Interviewer: The target is a bacterial mannose-6-phosphate isomerase-like protein of the cupin superfamily.

Target sequence: MSEQIDLSDHGPAPYVVNIEDATLENTNYRSTLWTGTYMQLTVMAIAPGDDIGLEVHEDHDQFLRIEEGRGRAQLGPAQDDLSFDREVGDDDIVMVPAGQWHNITNTGDVPLKVYSLYSPPEHVHGTVHATKADQEADPTED

Starting minibinder: VTRYEFMLREAREKNALELLRMVRKLARRTARAEERGDPAFADEMRRLLFDVMPLYAEALERAQ

Designer: Every structure and shift in binding here is predicted, not measured.

Interviewer: The first round is V1A, F6Y and M7Y. The binder's terminal Val1 rests against target Asp109; in helix 1, Phe6 lies on target Gly69, Arg70 and Val110, and Met7 grazes target Glu68. Is affinity likely to rise or fall?

Designer: It is predicted to rise, making this the current lead. Ala1 forms a backbone hydrogen bond with target Asp109. Tyr6 hydrogen-bonds to the target's Gly69 backbone and Asp90, and Tyr7 to its Glu68 and Asp90. Hydroxyls plausibly suit this acidic patch, though no single change can be credited.

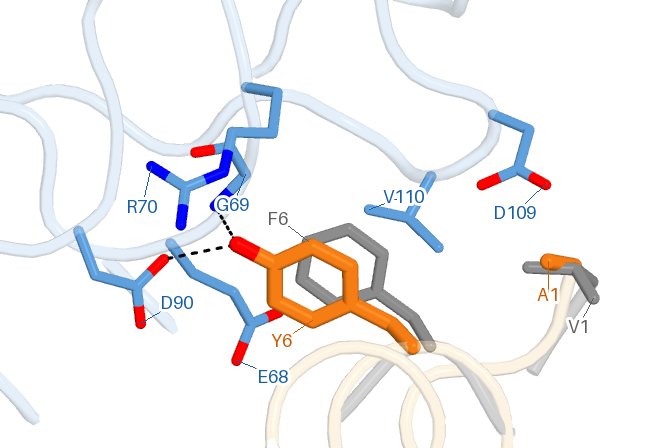
F6Y and V1A near target Gly69, Asp90 and Asp109, with old side chains gray, new ones orange and target residues blue. Each close-up shows one of several predicted models, with close polar atoms joined by dashes; a bond that most other predictions lack is treated as absent in the text.

Interviewer: What happens with Y6N, E10W and K25T? Besides Tyr6's hydrogen bonds, this involves the salt bridges from binder Glu10 to target Arg70 and from Lys25, in helix 2, to target Asp90 and Asp91.

Designer: Predicted binding gets much weaker, so the lead stays. No reliable bound arrangement emerges, perhaps because a ring and complementary charges disappear together.

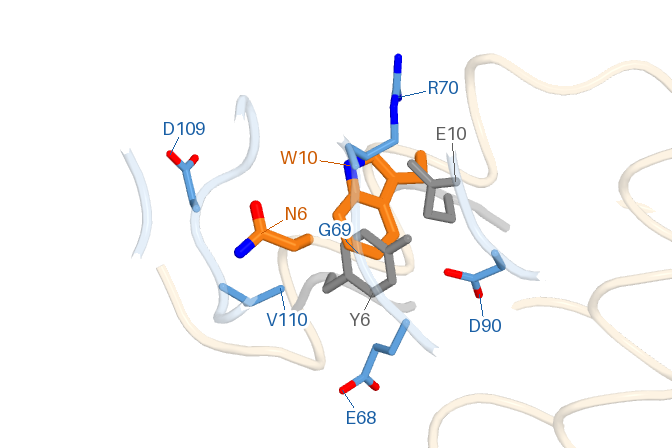
Y6N and E10W near target Gly69, Arg70 and Asp90.

Interviewer: A1V and Y6F restore the original residues beside target Asp109 and Gly69, while F41Y alters a helix 3 residue brushing target Leu24. Would recognition suffer?

Designer: Yes, in the prediction, so none is kept. Phe6 still meets target Gly69 and Val110 but lacks the hydroxyl's bonds, while Val1 and Tyr41 retain their predecessors' contacts. The lost bonds may matter, but any of these changes could be responsible.

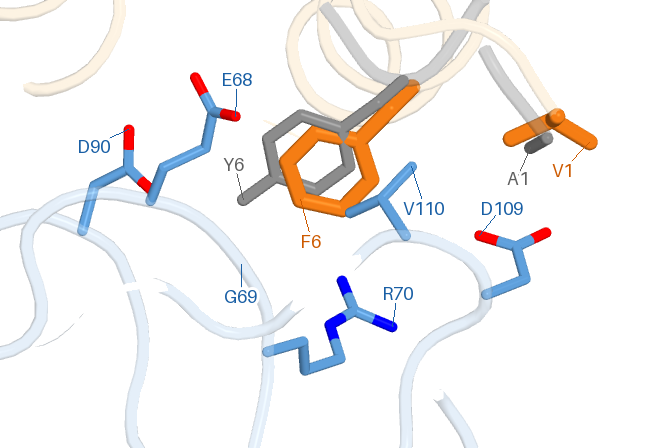
Y6F and A1V near target Gly69, Asp109 and Val110.

Interviewer: True or false: A1V with Y7E would outperform the current lead, where Ala1 touches target Asp109 and Tyr7 bonds to target Glu68 and Asp90.

Designer: False, it is expected to underperform. Val1 touches target Asp109 and Val110 without the backbone bond. Glu7 puts a negative charge beside the target's Glu68 and Asp90, probably replacing attraction with repulsion.

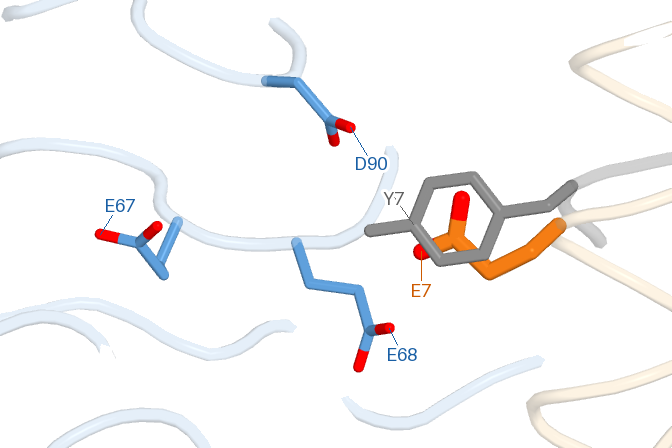
Y7E near target Glu67, Glu68 and Asp90.

Interviewer: I only have budget for improvements. Does D38N with F50D qualify? Binder loop residue Asp38 skims target Ser2, and Phe50, in helix 3, has no lasting target contact.

Designer: It qualifies: predicted binding goes up, and both carry forward. Asn38 settles against target Ser2, while binder Arg36 gains bonds to the target's Glu3 backbone and Glu25. Removing a negative charge near these acids may help. Asp50 makes no steady contact, leaving its role unexplained.

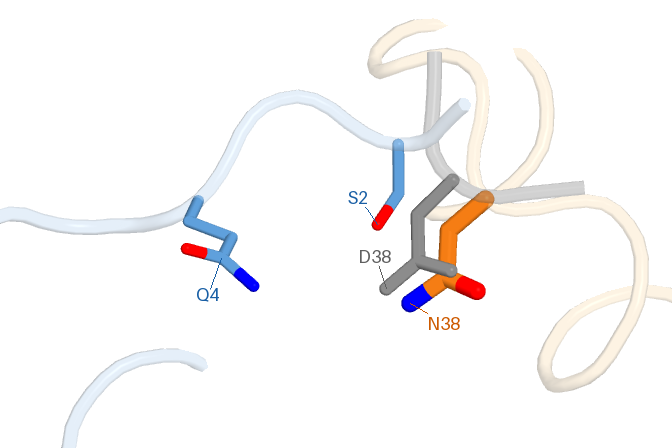
D38N near target Ser2 and Gln4.

Interviewer: Can Y6H with G37T be regarded as beneficial? Tyr6 covers target Gly69, Arg70 and Val110, and the binder's loop Gly37 just reaches the target's N-terminus.

Designer: No, it is predicted to be highly detrimental, with no dependable placement of the binder. Histidine's smaller, more polar ring may fit poorly, or threonine may restrict a loop that needs glycine's flexibility.

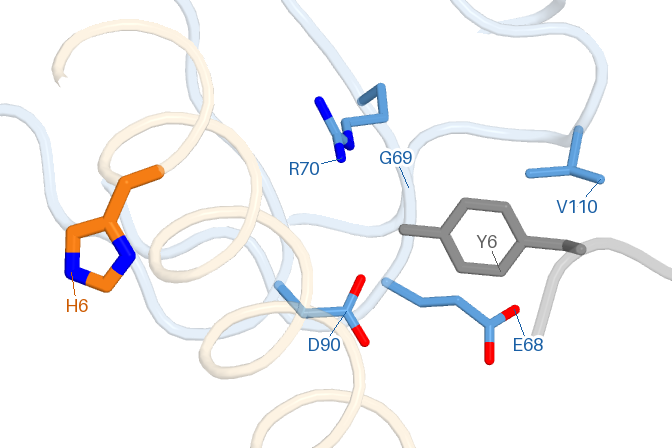
Y6H laid onto the earlier design's pose, near target Gly69, Arg70 and Val110.

Interviewer: Assess Y6N with K25R, replacing that same tyrosine and the lysine paired with target Asp90 and Asp91.

Designer: A large affinity loss is predicted, and the binding geometry is uncertain. Arginine preserves the positive charge, so suspicion falls on the missing ring, although arginine's bulk could contribute.

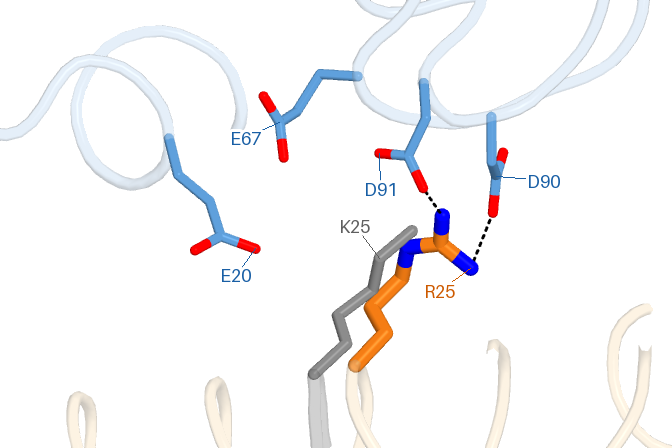
K25R near target Glu20, Glu67, Asp90 and Asp91.

Interviewer: What if we go with Y7L and E10Y? Tyr7 hydrogen-bonds to target Glu68 and Asp90, and Glu10 pairs with target Arg70.

Designer: Modelled binding gets far weaker. Leu7 hardly reaches either acid, and Tyr10 lies against target Arg70 and Asp90 without a salt bridge. Packing seems a poor substitute for these polar interactions.

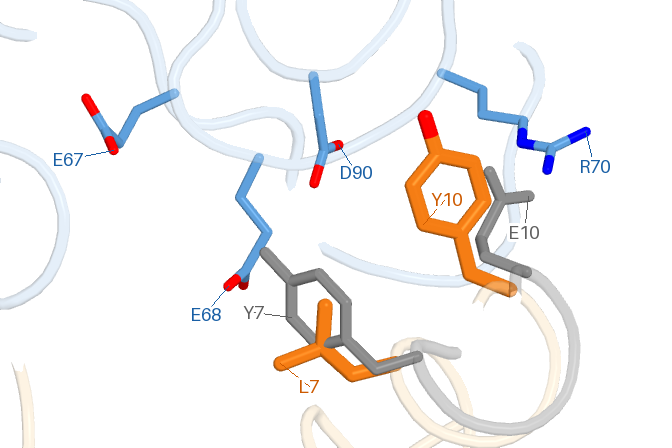
Y7L and E10Y near target Glu68, Arg70 and Asp90.

Interviewer: In binder helix 2, Arg28 pairs with target Glu20, and Arg29 with target Glu20, Glu67 and Glu68. Would R28A with R29N impair recognition?

Designer: It would, according to the prediction. Ala28 loses contact, and Asn29 offers only a hydrogen bond to target Glu20. Short, neutral side chains probably cannot span this acidic cluster as arginine does.

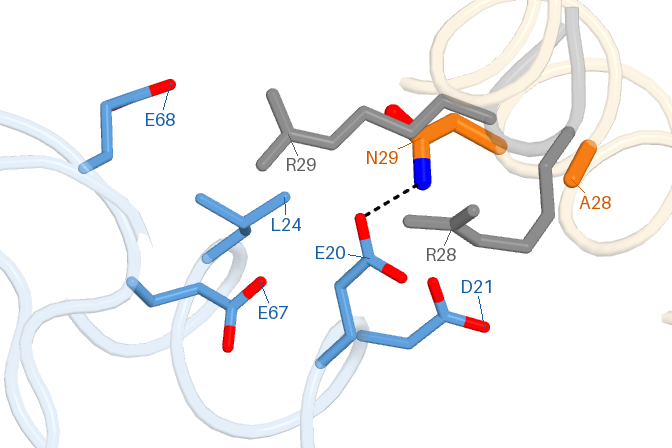
R28A and R29N near target Glu20, Glu67 and Glu68.

Interviewer: R21Y and M45W replace residues in helices 2 and 3 that lack stable target contacts. True or false: this would beat the current lead.

Designer: True, it is predicted to bind better and becomes the lead. Tyr21 hydrogen-bonds to target Asp91, and Trp45 reaches target Leu24, whose nonpolar side chain suits a broad ring. Together they may widen the interface enough to offset polar contacts lost elsewhere.

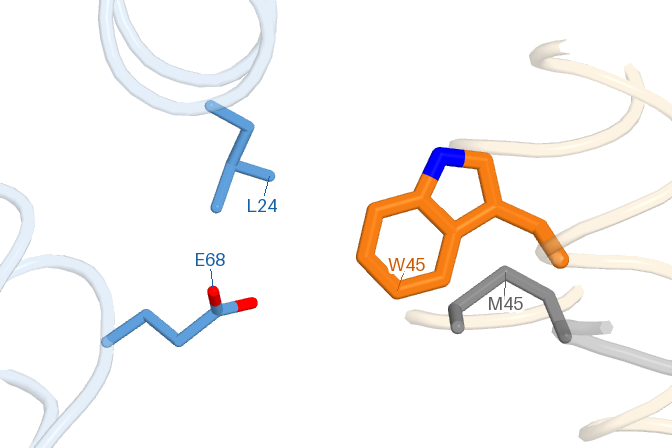
M45W near target Leu24 and Glu68.

Interviewer: Does A1H with N38H earn a place in my budget? Ala1 bonds to the backbone of target Asp109, and Asn38 now to that of target Glu3.

Designer: It doesn't; computed binding drops sharply. His1 has no steady partner, and His38 touches target Glu3 without the hydrogen bond. Losing both attachments may loosen the interface's edges.

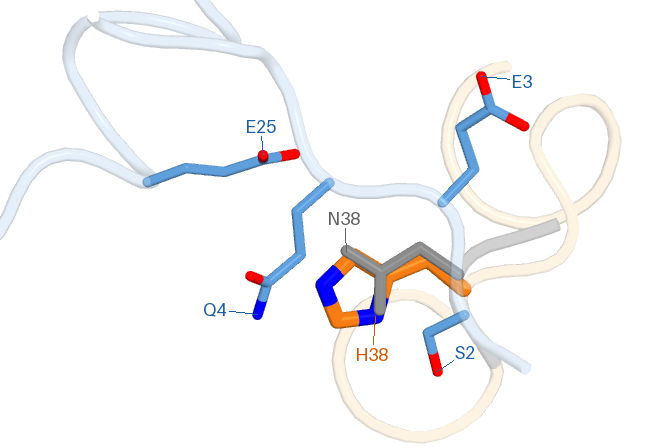
N38H near target Ser2, Glu3, Gln4 and Glu25.

Interviewer: Is Y6F with P39T beneficial? Tyr6 bonds to target Gly69 and Asp90, while Pro39, starting binder helix 3, has no regular target partner.

Designer: Yes, predicted binding improves, giving a new lead. Phe6 lies on target Gly69, Arg70 and Val110, and binder Lys25 regains its bridge to target Asp90. Thr39 gains no contact to explain the result. Y6F also appeared in a losing combination, so the hydroxyl looks dispensable here, but not necessarily harmful.

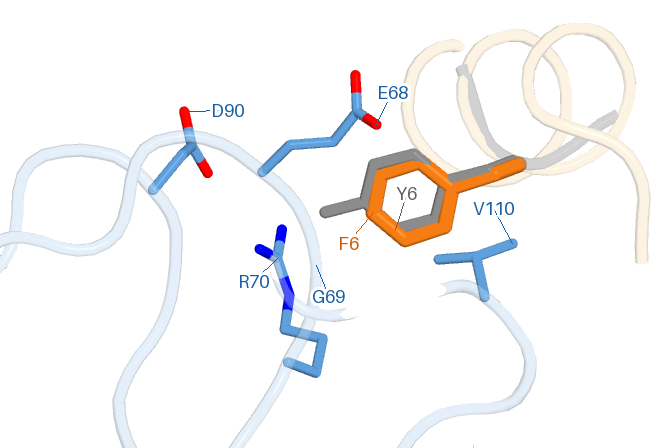
Y6F near target Gly69, Arg70, Asp90 and Val110.

Interviewer: Assess A1D, E10R and F41L. Ala1 bonds to target Asp109, Glu10 pairs with target Arg70, and Phe41 now sits against target Asp21, Leu24 and Glu25.

Designer: Expected affinity falls steeply. Asp1 disengages, Arg10 switches to target Asp90, and Leu41 keeps only target Glu25. Unfavorable charges on the binder and reduced coverage of target Leu24 could both contribute.

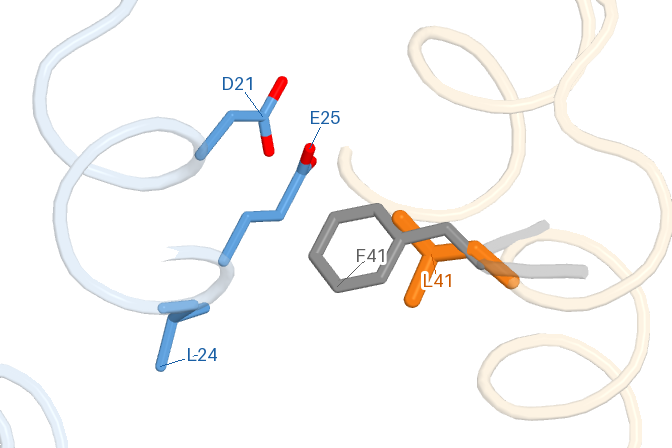
F41L near target Asp21, Leu24 and Glu25.

Interviewer: What happens with Y7M and Q64R? Tyr7 leans on and hydrogen-bonds to target Glu68; the binder's terminal Gln64 has no persistent contact.

Designer: Predicted binding weakens. Met7 only brushes target Glu68, and Arg64 finds no steady partner, which points to the lost tyrosine as the likelier cause.

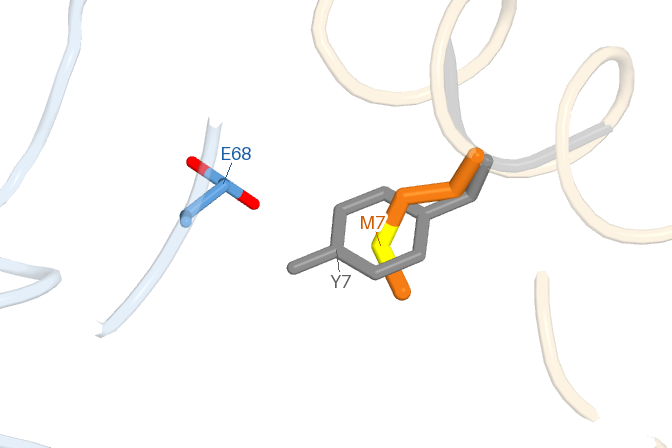
Y7M near target Glu68.

Interviewer: Consider R3H, E10F and R32A. In helix 1, Arg3 pairs with target Glu68 and Glu10 with target Arg70; in helix 2, Arg32 engages target Asn18, Glu20 and Asp21. Would recognition be impaired?

Designer: Yes, severely in the prediction, with no trustworthy arrangement of the complex. Removing salt bridges from both helices probably costs too much, though their shares cannot be separated.

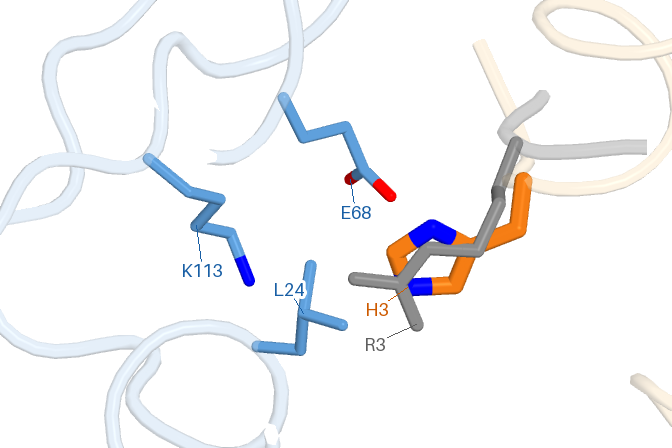
R3H laid onto the earlier design's pose, near target Leu24, Glu68 and Lys113.

Interviewer: True or false: A1V with R36K would outperform the lead. Ala1 bonds to target Asp109; Arg36, ending helix 2, presses on target Ile5 and Asp21 and bridges its Asp21 and Glu25.

Designer: False, it is predicted to underperform. Val1 keeps the backbone bond, and Lys36 keeps the salt bridges but loses the packing. Arginine's flat head may matter beyond its charge, though valine could share the blame.

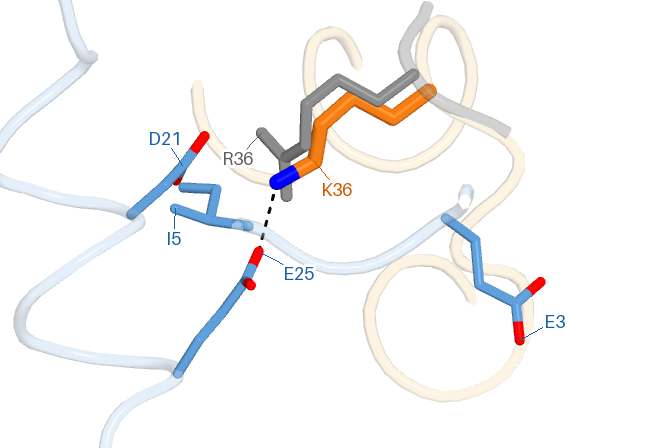
R36K near target Ile5, Asp21 and Glu25.

Interviewer: Is A1K with N38H worth funding? The existing residues contact target Asp109 and Glu3, respectively.

Designer: No, predicted binding goes down. Lys1 retains the backbone bond, while His38 shifts to target Gln4 and Glu25, hydrogen-bonding to the latter. These reasonable contacts don't explain the decline.

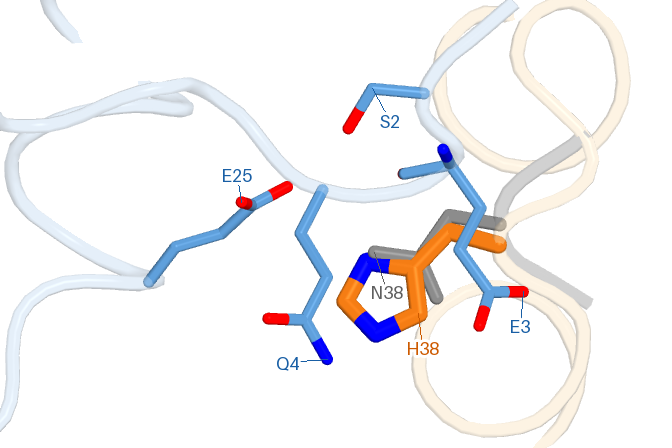
N38H near target Glu3, Gln4 and Glu25.

Interviewer: Can F6M with N38V be considered helpful? Phe6 covers target Gly69, Arg70 and Val110, and Asn38 touches target Glu3.

Designer: No, it is modelled as detrimental. Met6 meets target Glu68 and Val110, and Val38 moves to target Gln4. A flexible chain may cover the patch less well than a flat ring, though the loop change could matter too.

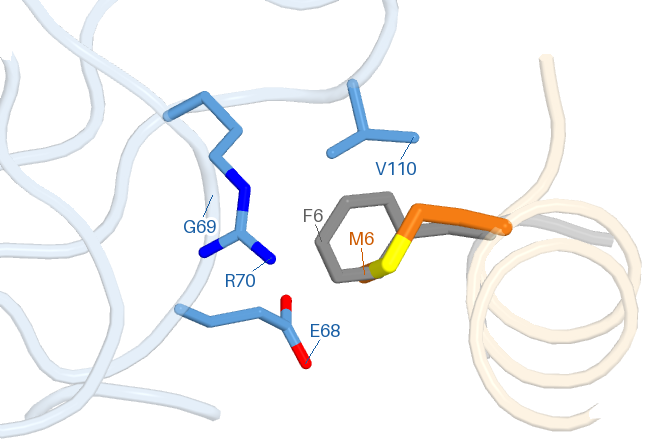
F6M near target Glu68, Gly69, Arg70 and Val110.

Interviewer: Would A1S with R32I gain or lose affinity? Ala1 bonds to target Asp109; Arg32 hydrogen-bonds to target Asn18 and bridges its Glu20 and Asp21.

Designer: It is predicted to lose a great deal. Ser1 adds a hydrogen bond to target Asp109, but Ile32 merely rests on target Asn18. The missing charge pairs are the likeliest reason.

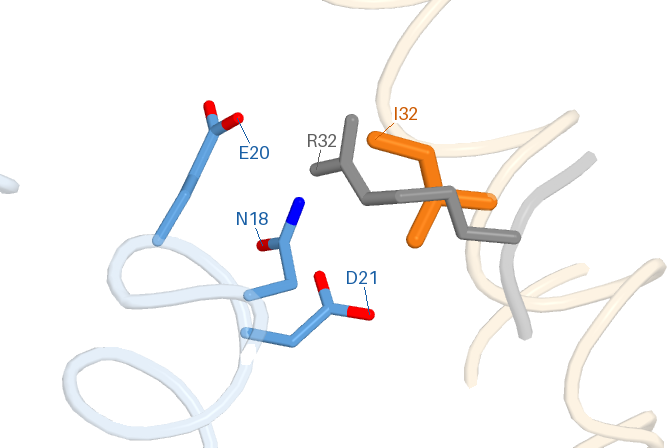
R32I near target Asn18, Glu20 and Asp21.

Interviewer: Which design comes out best overall?

Designer: The lead from the Y6F and P39T round, predicted to bind far better than the start, with a confidently modelled interface. It carries V1A, M7Y, R21Y, D38N, P39T, M45W and F50D.

Final sequence: ATRYEFYLREAREKNALELLYMVRKLARRTARAEERGNTAFADEWRRLLDDVMPLYAEALERAQ

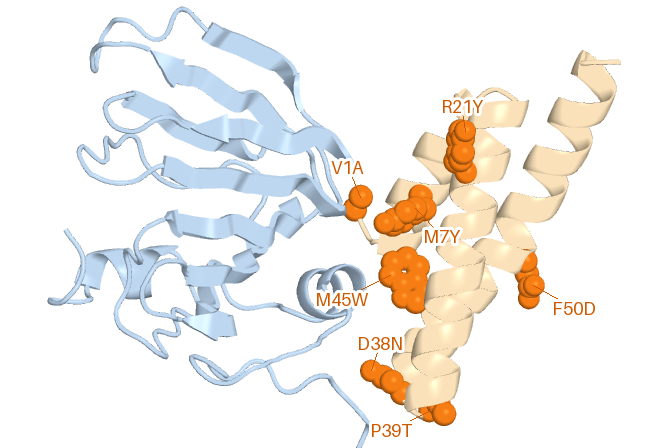
The final complex, with the target pale blue, the binder pale orange and side chains that differ from the start as orange spheres.

Interviewer: What does this target want from a binder?

Designer: The predictions favor positive side chains facing its acids: binder Arg3 at target Glu68, Lys25 at target Asp90 and Asp91, and Arg29, Arg32 and Arg36 along the target's Glu20, Asp21 and Glu25. Binder Glu10 supplies the opposite charge for target Arg70.

They also favor aromatic residues on the binder: phenylalanine or tyrosine at position 6 over target Gly69 and Val110, Tyr7 bonding to target Glu68, and Phe41 and Trp45 around target Leu24. At the binder's edges, they prefer small Ala1 and neutral Asn38.

Designs fare worse with an acid at binder position 7, with asparagine, histidine or methionine at 6, without Glu10, or with shortened interface arginines. Since the changes came in groups, each preference remains an inference.